The target was thioredoxin.

Target sequence: MSSTVELTKENFDQTVTENEFVLIDFWASWCGPCRQFAPVYEKAAEENPDLVFGKIDTEAQPELAQAFGIQSIPTLMIVRDQVAVFAQPGALPEAALTDVIGQARKLDMDEVRKSVAEQQAQQGE

Starting binder sequence: DYRLSFRIFLLRFQFQLIQLRQRGDPREARRMLRRFNRLYAPFKRLHDSGELTEAQFREFARRADAILARMQARLRELEAAAAQ

Structure prediction before any mutation:
Amino acid sequence: MSSTVELTKENFDQTVTENEFVLIDFWASWCGPCRQFAPVYEKAAEENPDLVFGKIDTEAQPELAQAFGIQSIPTLMIVRDQVAVFAQPGALPEAALTDVIGQARKLDMDEVRKSVAEQQAQQGE
Amino acid sequence: DYRLSFRIFLLRFQFQLIQLRQRGDPREARRMLRRFNRLYAPFKRLHDSGELTEAQFREFARRADAILARMQARLRELEAAAAQ
Repeated sequence: MSSTVELTKENFDQTVTENEFVLIDFWASWCGPCRQFAPVYEKAAEENPDLVFGKIDTEAQPELAQAFGIQSIPTLMIVRDQVAVFAQPGALPEAALTDVIGQARKLDMDEVRKSVAEQQAQQGE
Repeated sequence: DYRLSFRIFLLRFQFQLIQLRQRGDPREARRMLRRFNRLYAPFKRLHDSGELTEAQFREFARRADAILARMQARLRELEAAAAQ
């Protein structure tokens, strides 16, 4: 049973506004690397129950995928406090996903929000 | 729903700015700027026509303008690097 959440046009806005830390996996069933990434993503979801692990099936949600301009799959996005803080095309190995999650948790979101509002580069890339 | 459309617009271009800052060239940056302007124009027209209130548009416009400024600054950096 999956610990992940299917994201749709109907629930996307509510999901990212009601949750402070949302990961998004853009995927499709025909995509071999997506199928290889899926168990890595689902294990991370089980290990991080405090975070929301969303999935956008680009075949079931073509309008949503098109609106994001997704050019390759899988693609991982992390949204914290409605700000995109991480974006990488390609399947991540487990160690890399664990590291990215750890780094995203350490972000000073007061500083990130200030940088977005003031058009300043985020410190500590 | 224009609220969802604004949110996806902002997230999309924040995502693309992250990728452009990590890796990119001037042609990619120019292409992203053209796409930004093309996709933003309908929202601006709704505001200019009065179909959106100032309150509905203002916060998204502020955030969109910030992203645009960052993309333009990155393009200038990429153009300078390419000239060297």

All structures and binding outcomes here were computed predictions, not measurements.

Round 1 made the change Arg21Phe in the binder's first helix, where the arginine had no steady contact with the target. The variant ranked lower than the starting design, which remained the current lead. The phenylalanine found no lasting partner either. Binder Gln14 and Ala66 gained packing against target Val83 and Ala117, respectively, so the contacts did not explain the decline.

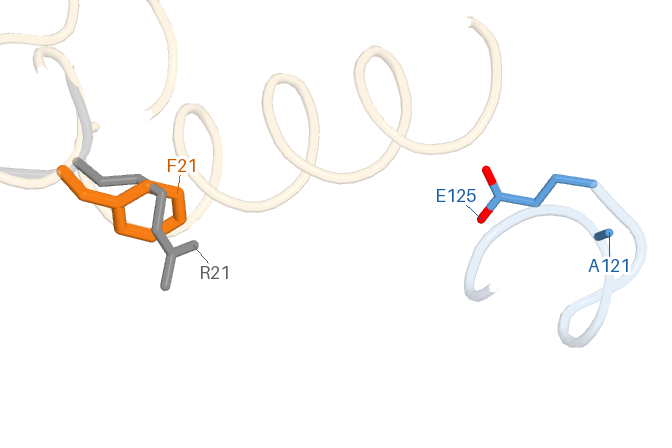
Arg21Phe is shown with target Ala121 and Glu125, with the old side chain gray, the new one orange and target residues blue. Here and below, any dashes link polar atoms that lie close in one sampled model; only those that persist from model to model count as bonds in the text.

Round 2 replaced the same unengaged arginine through Arg21Leu. Predicted affinity was lower than the current lead's. Leu21 reached target Ser115, but the binder shifted, losing contacts that included the hydrogen bond from its Gln14 to the backbone of target Ala84. The packing gained in the new position probably did not repay those losses.

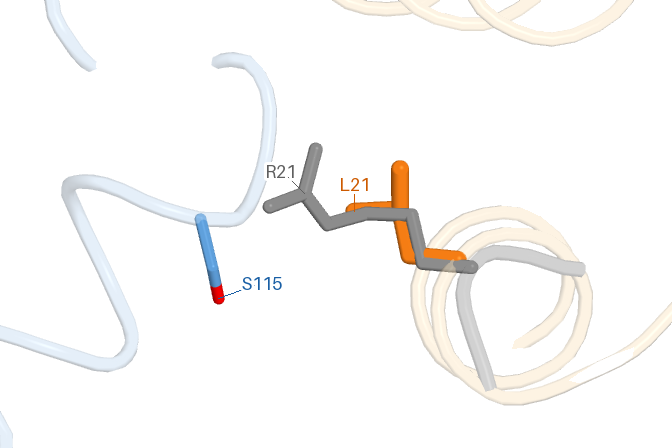
Arg21Leu is shown with target Ser115, with the old binder laid onto the new pose.

Round 3 tried Arg12Leu in the first helix, where the arginine hydrogen-bonded to the backbone of target Ala67 and lay against target Phe68. This variant ranked far lower, and no reliable bound arrangement emerged. A leucine side chain can cover an aromatic ring but cannot donate a hydrogen bond, which suggested that the backbone link mattered.

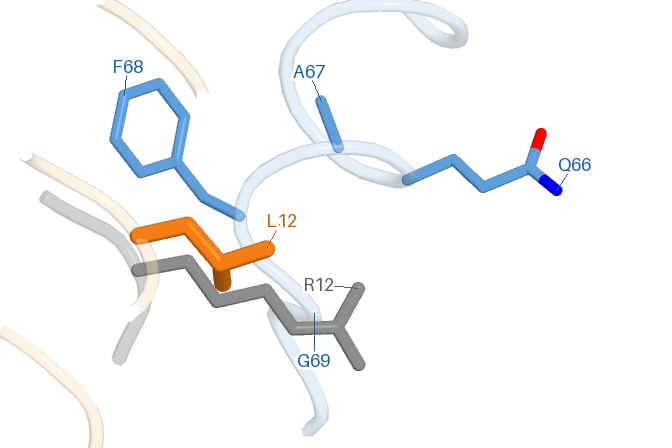
Arg12Leu appears beside target Gln66, Ala67, Phe68 and Gly69.

Round 4 introduced Leu46Ala in the binder's second helix, at a leucine with no steady target contact. Predicted affinity was higher, and the variant became the current lead. Ala46 did not engage the target either, leaving the gain unexplained by contacts. A smaller side chain may have let the binder's helices settle together differently.

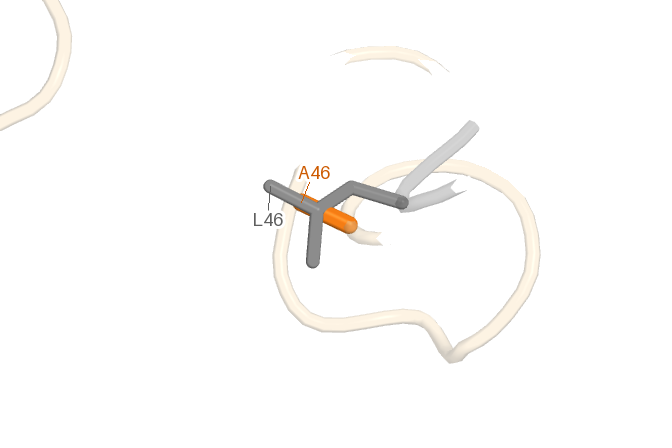
Leu46Ala is shown with no target residue close enough to draw.

Round 5 applied Arg12Leu to the new lead, whose arginine still touched target Ala67 and Phe68. Predicted affinity was far lower, and the binder again could not be placed with confidence. Seeing this in both backgrounds strengthened the inference that the arginine helped anchor the helix.

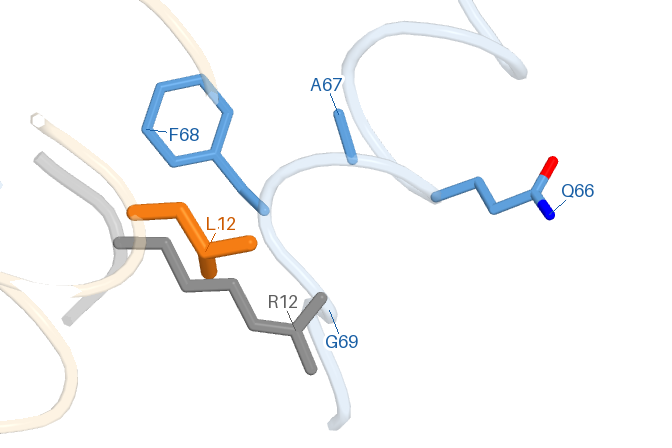
Arg12Leu is drawn with the target stretch from Gln66 to Gly69.

Round 6 tested Gln19Trp at a first-helix glutamine that only grazed target Ala87 and Pro89. The design ranked lower than the current lead. Even so, the tryptophan packed against target Met77 and Ala87 and hydrogen-bonded to the Ala87 backbone. Farther along the helix, target Phe12 lost binder Arg7 and gained Ile8, hinting that the bulky ring was accommodated at a cost elsewhere.

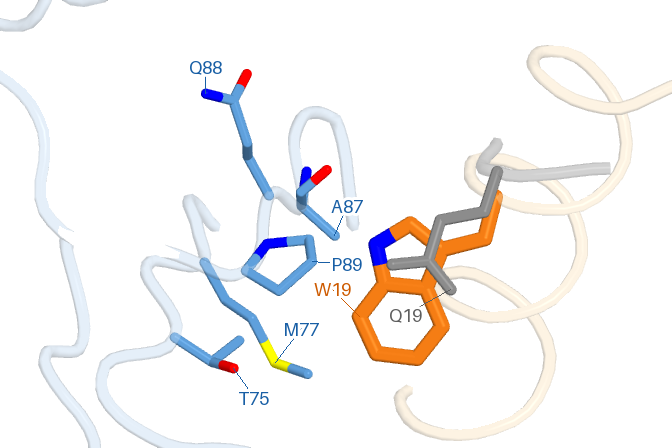
Gln19Trp is shown among target Thr75, Met77, Ala87, Gln88 and Pro89.

Round 7 combined Arg7Glu/Leu11Phe in the first helix. Arg7 had formed a salt bridge with target Asp13 and rested against Phe12, Val16 and Gln82, while binder Leu11 sat among target Phe12, Phe68, Val79 and Ala84. The pair ranked far lower, with no trustworthy model of the complex. Glutamate could have repelled Asp13, and phenylalanine could have crowded the hydrophobic pocket, but their effects could not be separated.

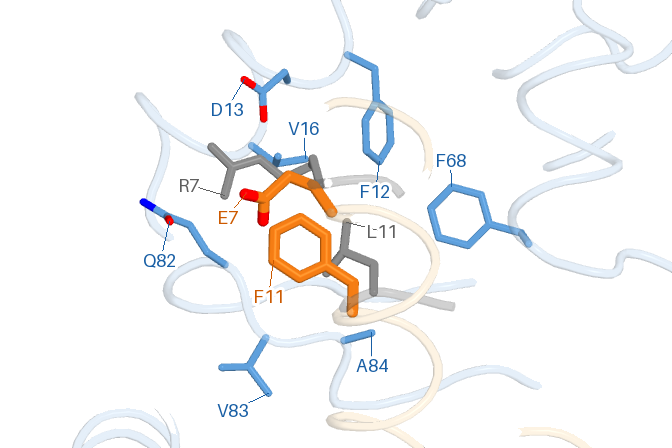
Arg7Glu/Leu11Phe is shown with target residues including Phe12, Asp13, Phe68 and Ala84.

Round 8 made Leu11Ser alone, changing the side chain nestled among target Phe12, Phe68, Val79 and Ala84. Predicted affinity came out far lower, and the binder's placement was uncertain. Small, polar serine would have left that nonpolar pocket largely unfilled, so this single change pointed to Leu11 as a central anchor.

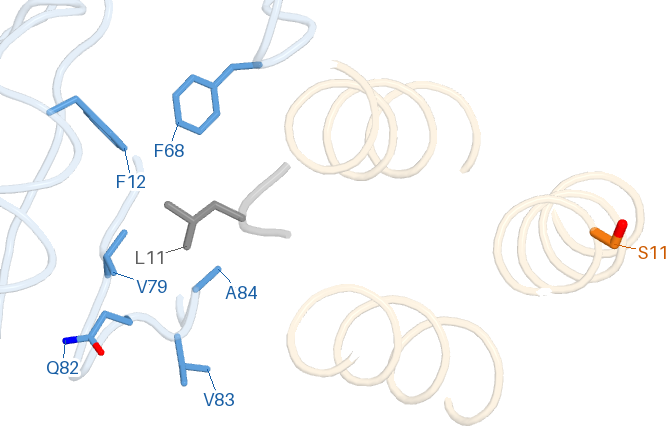
Leu11Ser, laid onto the earlier design's pose, is shown with target Phe12, Phe68, Val79, Gln82, Val83 and Ala84.

In round 9 the changes were Leu4Asn/Leu11Phe. Near the start of the first helix, Leu4 had leaned on target Lys9 and Phe12, next to the pocket holding binder Leu11. The variant ranked far below the current lead and gave no dependable bound structure. Asparagine may have weakened the nonpolar cover over Phe12, or the rigid ring at position 11 may have fitted poorly, or both.

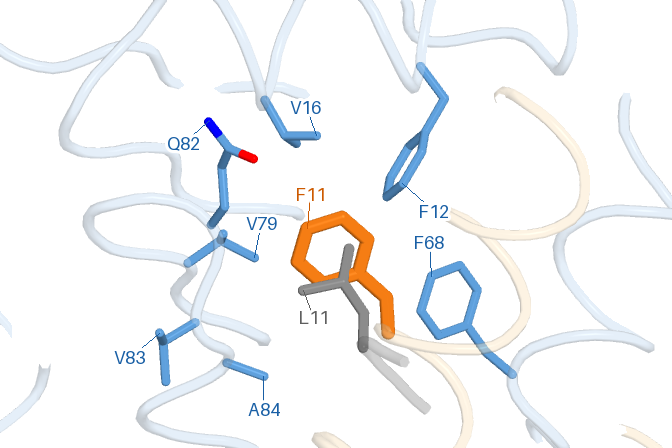
The Leu11Phe change is shown with target residues including Phe12, Val16, Phe68 and Val79.

Round 10 paired Ile8Val/Leu11Trp. Binder Ile8 had touched target Leu64, Ala67 and Phe68, sharing that last ring with the pocket-filling Leu11 a helical turn away. Predicted affinity was far lower, and no convincing complex was modeled. Valine shortened one side chain while tryptophan greatly enlarged the other, plausibly spoiling a close fit. Aromatic residues at position 11 had only come with other changes, however, so crowding remained an inference.

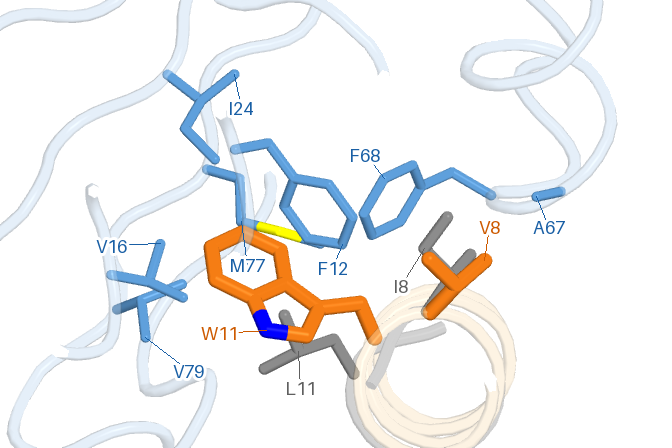
Ile8Val/Leu11Trp appears with target residues including Phe12, Ala67, Phe68, Met77 and Val79.

Round 11 brought together Ile8Val/Arg12Leu, altering the isoleucine that met target Leu64, Ala67 and Phe68 and the arginine that bonded to the Ala67 backbone. The result ranked far lower. In a shifted pose, Val8 lay against target Phe12 and Asp13, and Leu12 touched target Ala67 and Phe68 without the hydrogen bond. Binder Tyr2 gained contacts, but Leu4 and Arg7 lost their hold on target Phe12. Arg12Leu had been very costly alone, so little could be concluded about the valine.

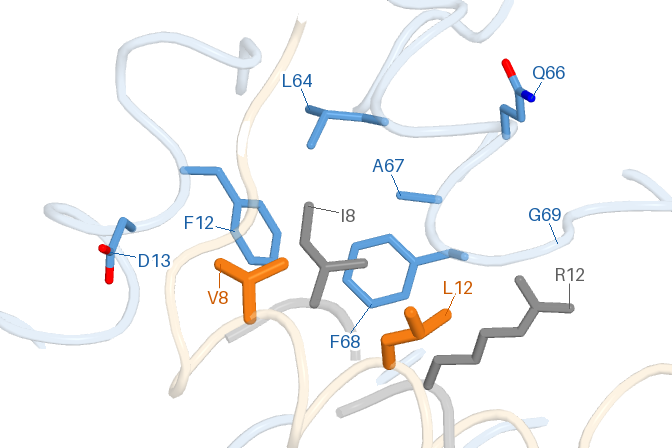
Ile8Val/Arg12Leu is shown with target residues including Phe12, Asp13, Leu64, Ala67 and Phe68.

Round 12 made Phe15Met in the first helix, where the ring had contacted target Phe68, Met77, Ala84, Phe86 and Ala87. The variant ranked higher and became the current lead, with Leu46Ala retained. Methionine kept only the packing against target Met77 and Ala87. Its flexible, unbranched chain may have fitted this nonpolar surface with less strain than a rigid ring, even while touching less of it.

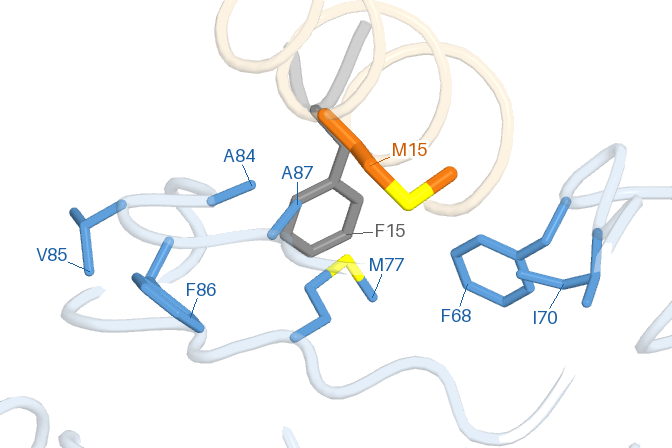
Phe15Met is drawn with target residues including Phe68, Ile70, Met77, Phe86 and Ala87.

Round 13 tried Arg3Met/Arg63His. Arg3, in the first helix, had made a salt bridge with target Asp13, and Arg63, in the third, had hydrogen-bonded to the backbone of target Gln82. Predicted affinity was lower. Met3 had no stable partner, His63 merely brushed target Val116, and binder Arg7 lost some packing. Losing either arginine's long-reaching polar interaction could have accounted for the drop.

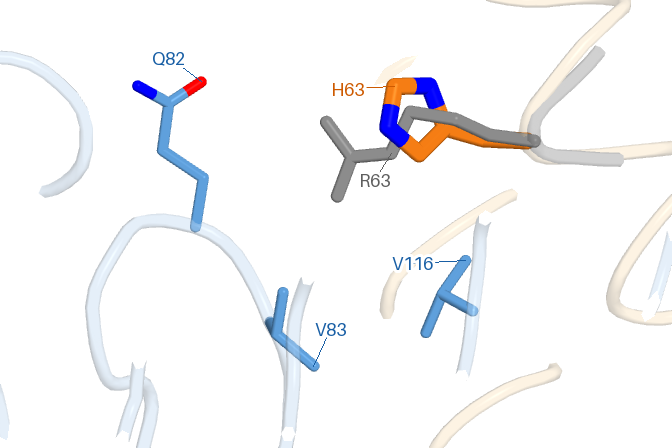
The Arg63His change is shown with target Gln82, Val83 and Val116.

Round 14 placed Asp65Asn/Ala66Glu in the third helix, where Asp65 had lightly touched target Gln119, and Ala66 had skimmed target Val116 and Gln119. The ranking was about the same, and the current lead was kept. Binder Glu66 and Arg70 now packed against target Val116, while binder Arg62 lost its packing with target Gln120. These peripheral gains and losses may have roughly canceled.

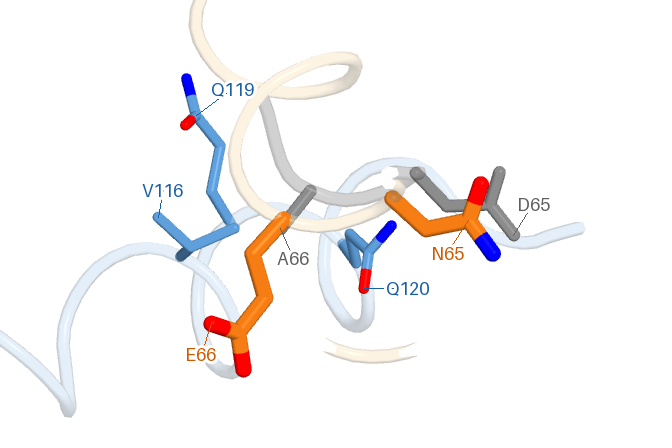
Asp65Asn/Ala66Glu appears beside target Val116, Gln119 and Gln120.

Round 15 introduced Gln14Glu/Gln19Met in the first helix. Gln14 had packed against target Val83 and hydrogen-bonded to the Ala84 backbone, whereas binder Gln19 only just reached target Ala87, Gln88 and Pro89. Predicted affinity was higher, and both changes entered the current lead. Glu14 preserved the glutamine's contacts, Met19 settled against the stretch from target Ala87 to Pro89, and binder Arg62 gained a backbone hydrogen bond to target Gln120. Methionine may have supplied packing without the bulk of the earlier tryptophan, but neither change was tested alone, so the credit belonged to the pair.

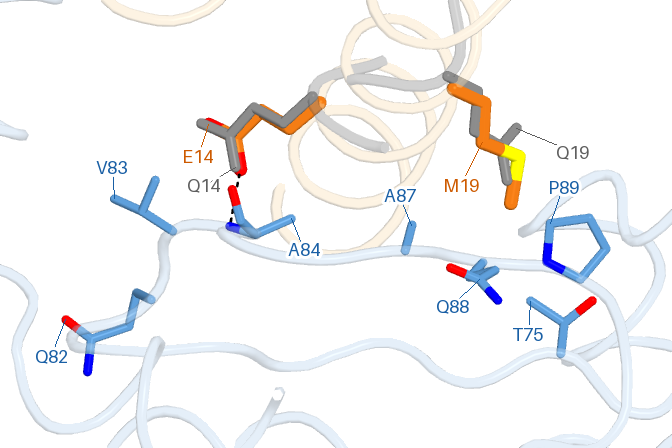
Gln14Glu/Gln19Met is shown with target residues including Val83, Ala84, Ala87, Gln88 and Pro89.

Round 16 tested Ala66Glu by itself, at an alanine that now rested against target Gln120. Predicted affinity was essentially unchanged, and the change was not kept. Glu66 packed against target Val116, while binder Arg62, Ala69 and Arg70 lost contacts with target Gln120, Gln123 and Gln119, respectively. That these could be traded so cheaply suggested an adaptable edge of the interface.

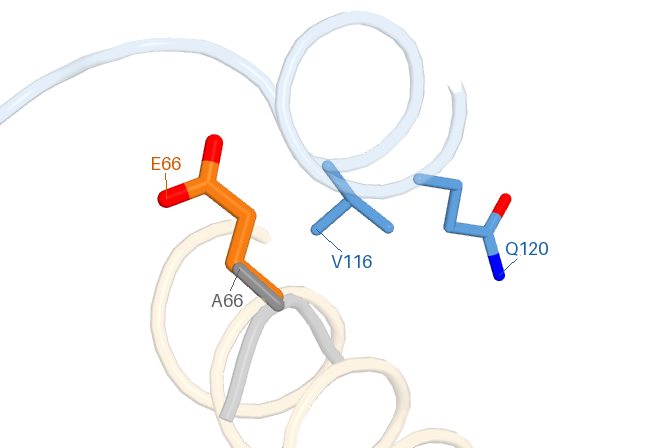
Ala66Glu is drawn with target Val116 and Gln120.

Round 17 made Asp65Asn alone, at a third-helix aspartate with no persistent target contact in the current lead. The variant ranked about level and was not carried forward. Asn65 only grazed target Gln123, so the negative charge at this position probably mattered little.

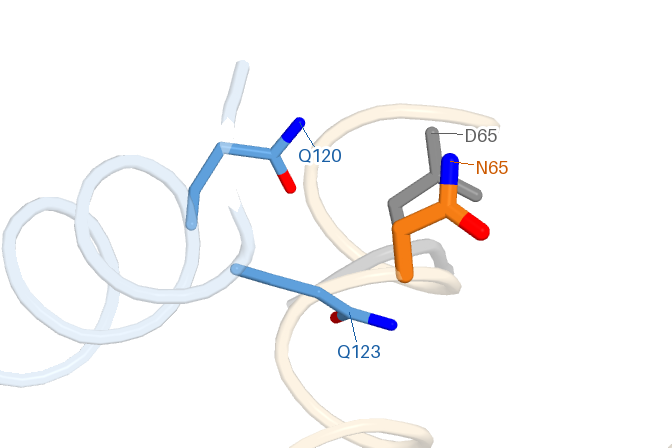
Asp65Asn is shown with target Gln120 and Gln123.

Round 18 tried Arg21Tyr, at the first-helix arginine that still lacked a steady target partner. Predicted affinity hardly moved, and the current lead stood. Tyr21 made no lasting contact, although binder Gln22 gained a hydrogen bond to the backbone of target Ala87. Tyrosine's hydroxyl may have suited this site better than the wholly nonpolar phenylalanine and leucine, but the binder had also changed since those rounds.

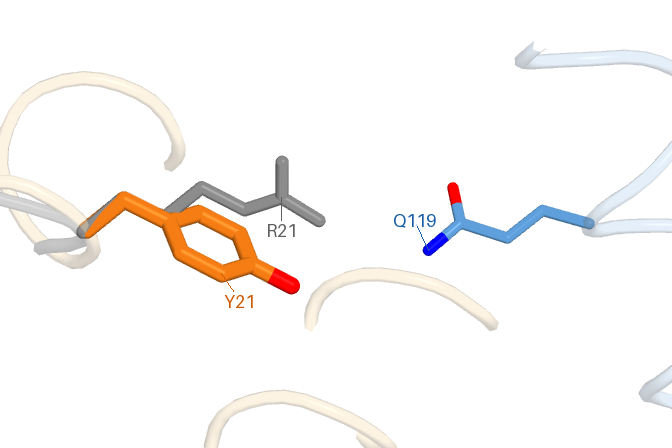
Arg21Tyr appears with target Gln119.

The best design overall was the lead from round 15, carrying Gln14Glu/Phe15Met/Gln19Met/Leu46Ala. It ranked far higher than the starting design, and its interface was predicted with confidence.

Final binder sequence: DYRLSFRIFLLRFEMQLIMLRQRGDPREARRMLRRFNRLYAPFKRAHDSGELTEAQFREFARRADAILARMQARLRELEAAAAQ

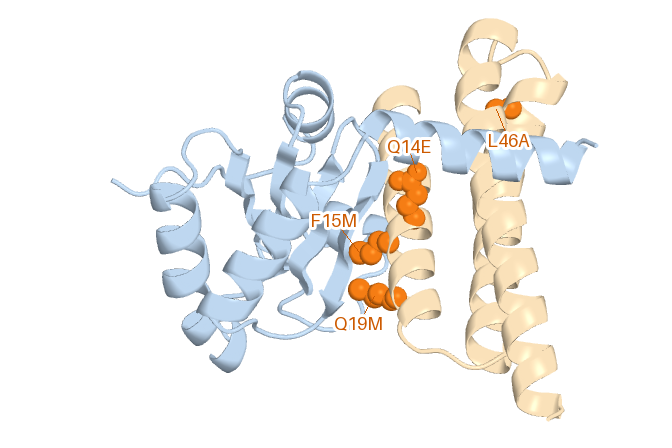
The whole final complex is shown with the target pale blue, the binder pale orange and the Gln14Glu/Phe15Met/Gln19Met/Leu46Ala side chains as orange spheres.

Against this target, the predictions favored a helix that laid medium-sized nonpolar side chains along the surface around target Phe12 and Phe68. Binder Leu11 filled the central pocket, with Leu4 and Ile8 alongside. Farther on, binder Ile18 covered target Ala84 to Phe86, and flexible methionine was preferred to phenylalanine at position 15. Methionine at 19 was favored in company with glutamate at 14, as was alanine at 46, away from the interface.

The favored designs also kept long polar side chains around that core: binder Arg12 reaching the backbone of target Ala67, Arg7 pairing with target Asp13, residue 14 bonding to the backbone of target Ala84, and Arg63 to that of target Gln82. Binder positions 21, 65 and 66 offered no predicted gain from the residues tried. The clearest things to avoid were serine at 11 and leucine at 12, followed by tryptophan at 19 and phenylalanine or leucine at 21. On the weaker evidence of paired changes, the predictions also disfavored aromatic bulk at 11, charge reversal at 7, and giving up the arginines at 3 and 63 together.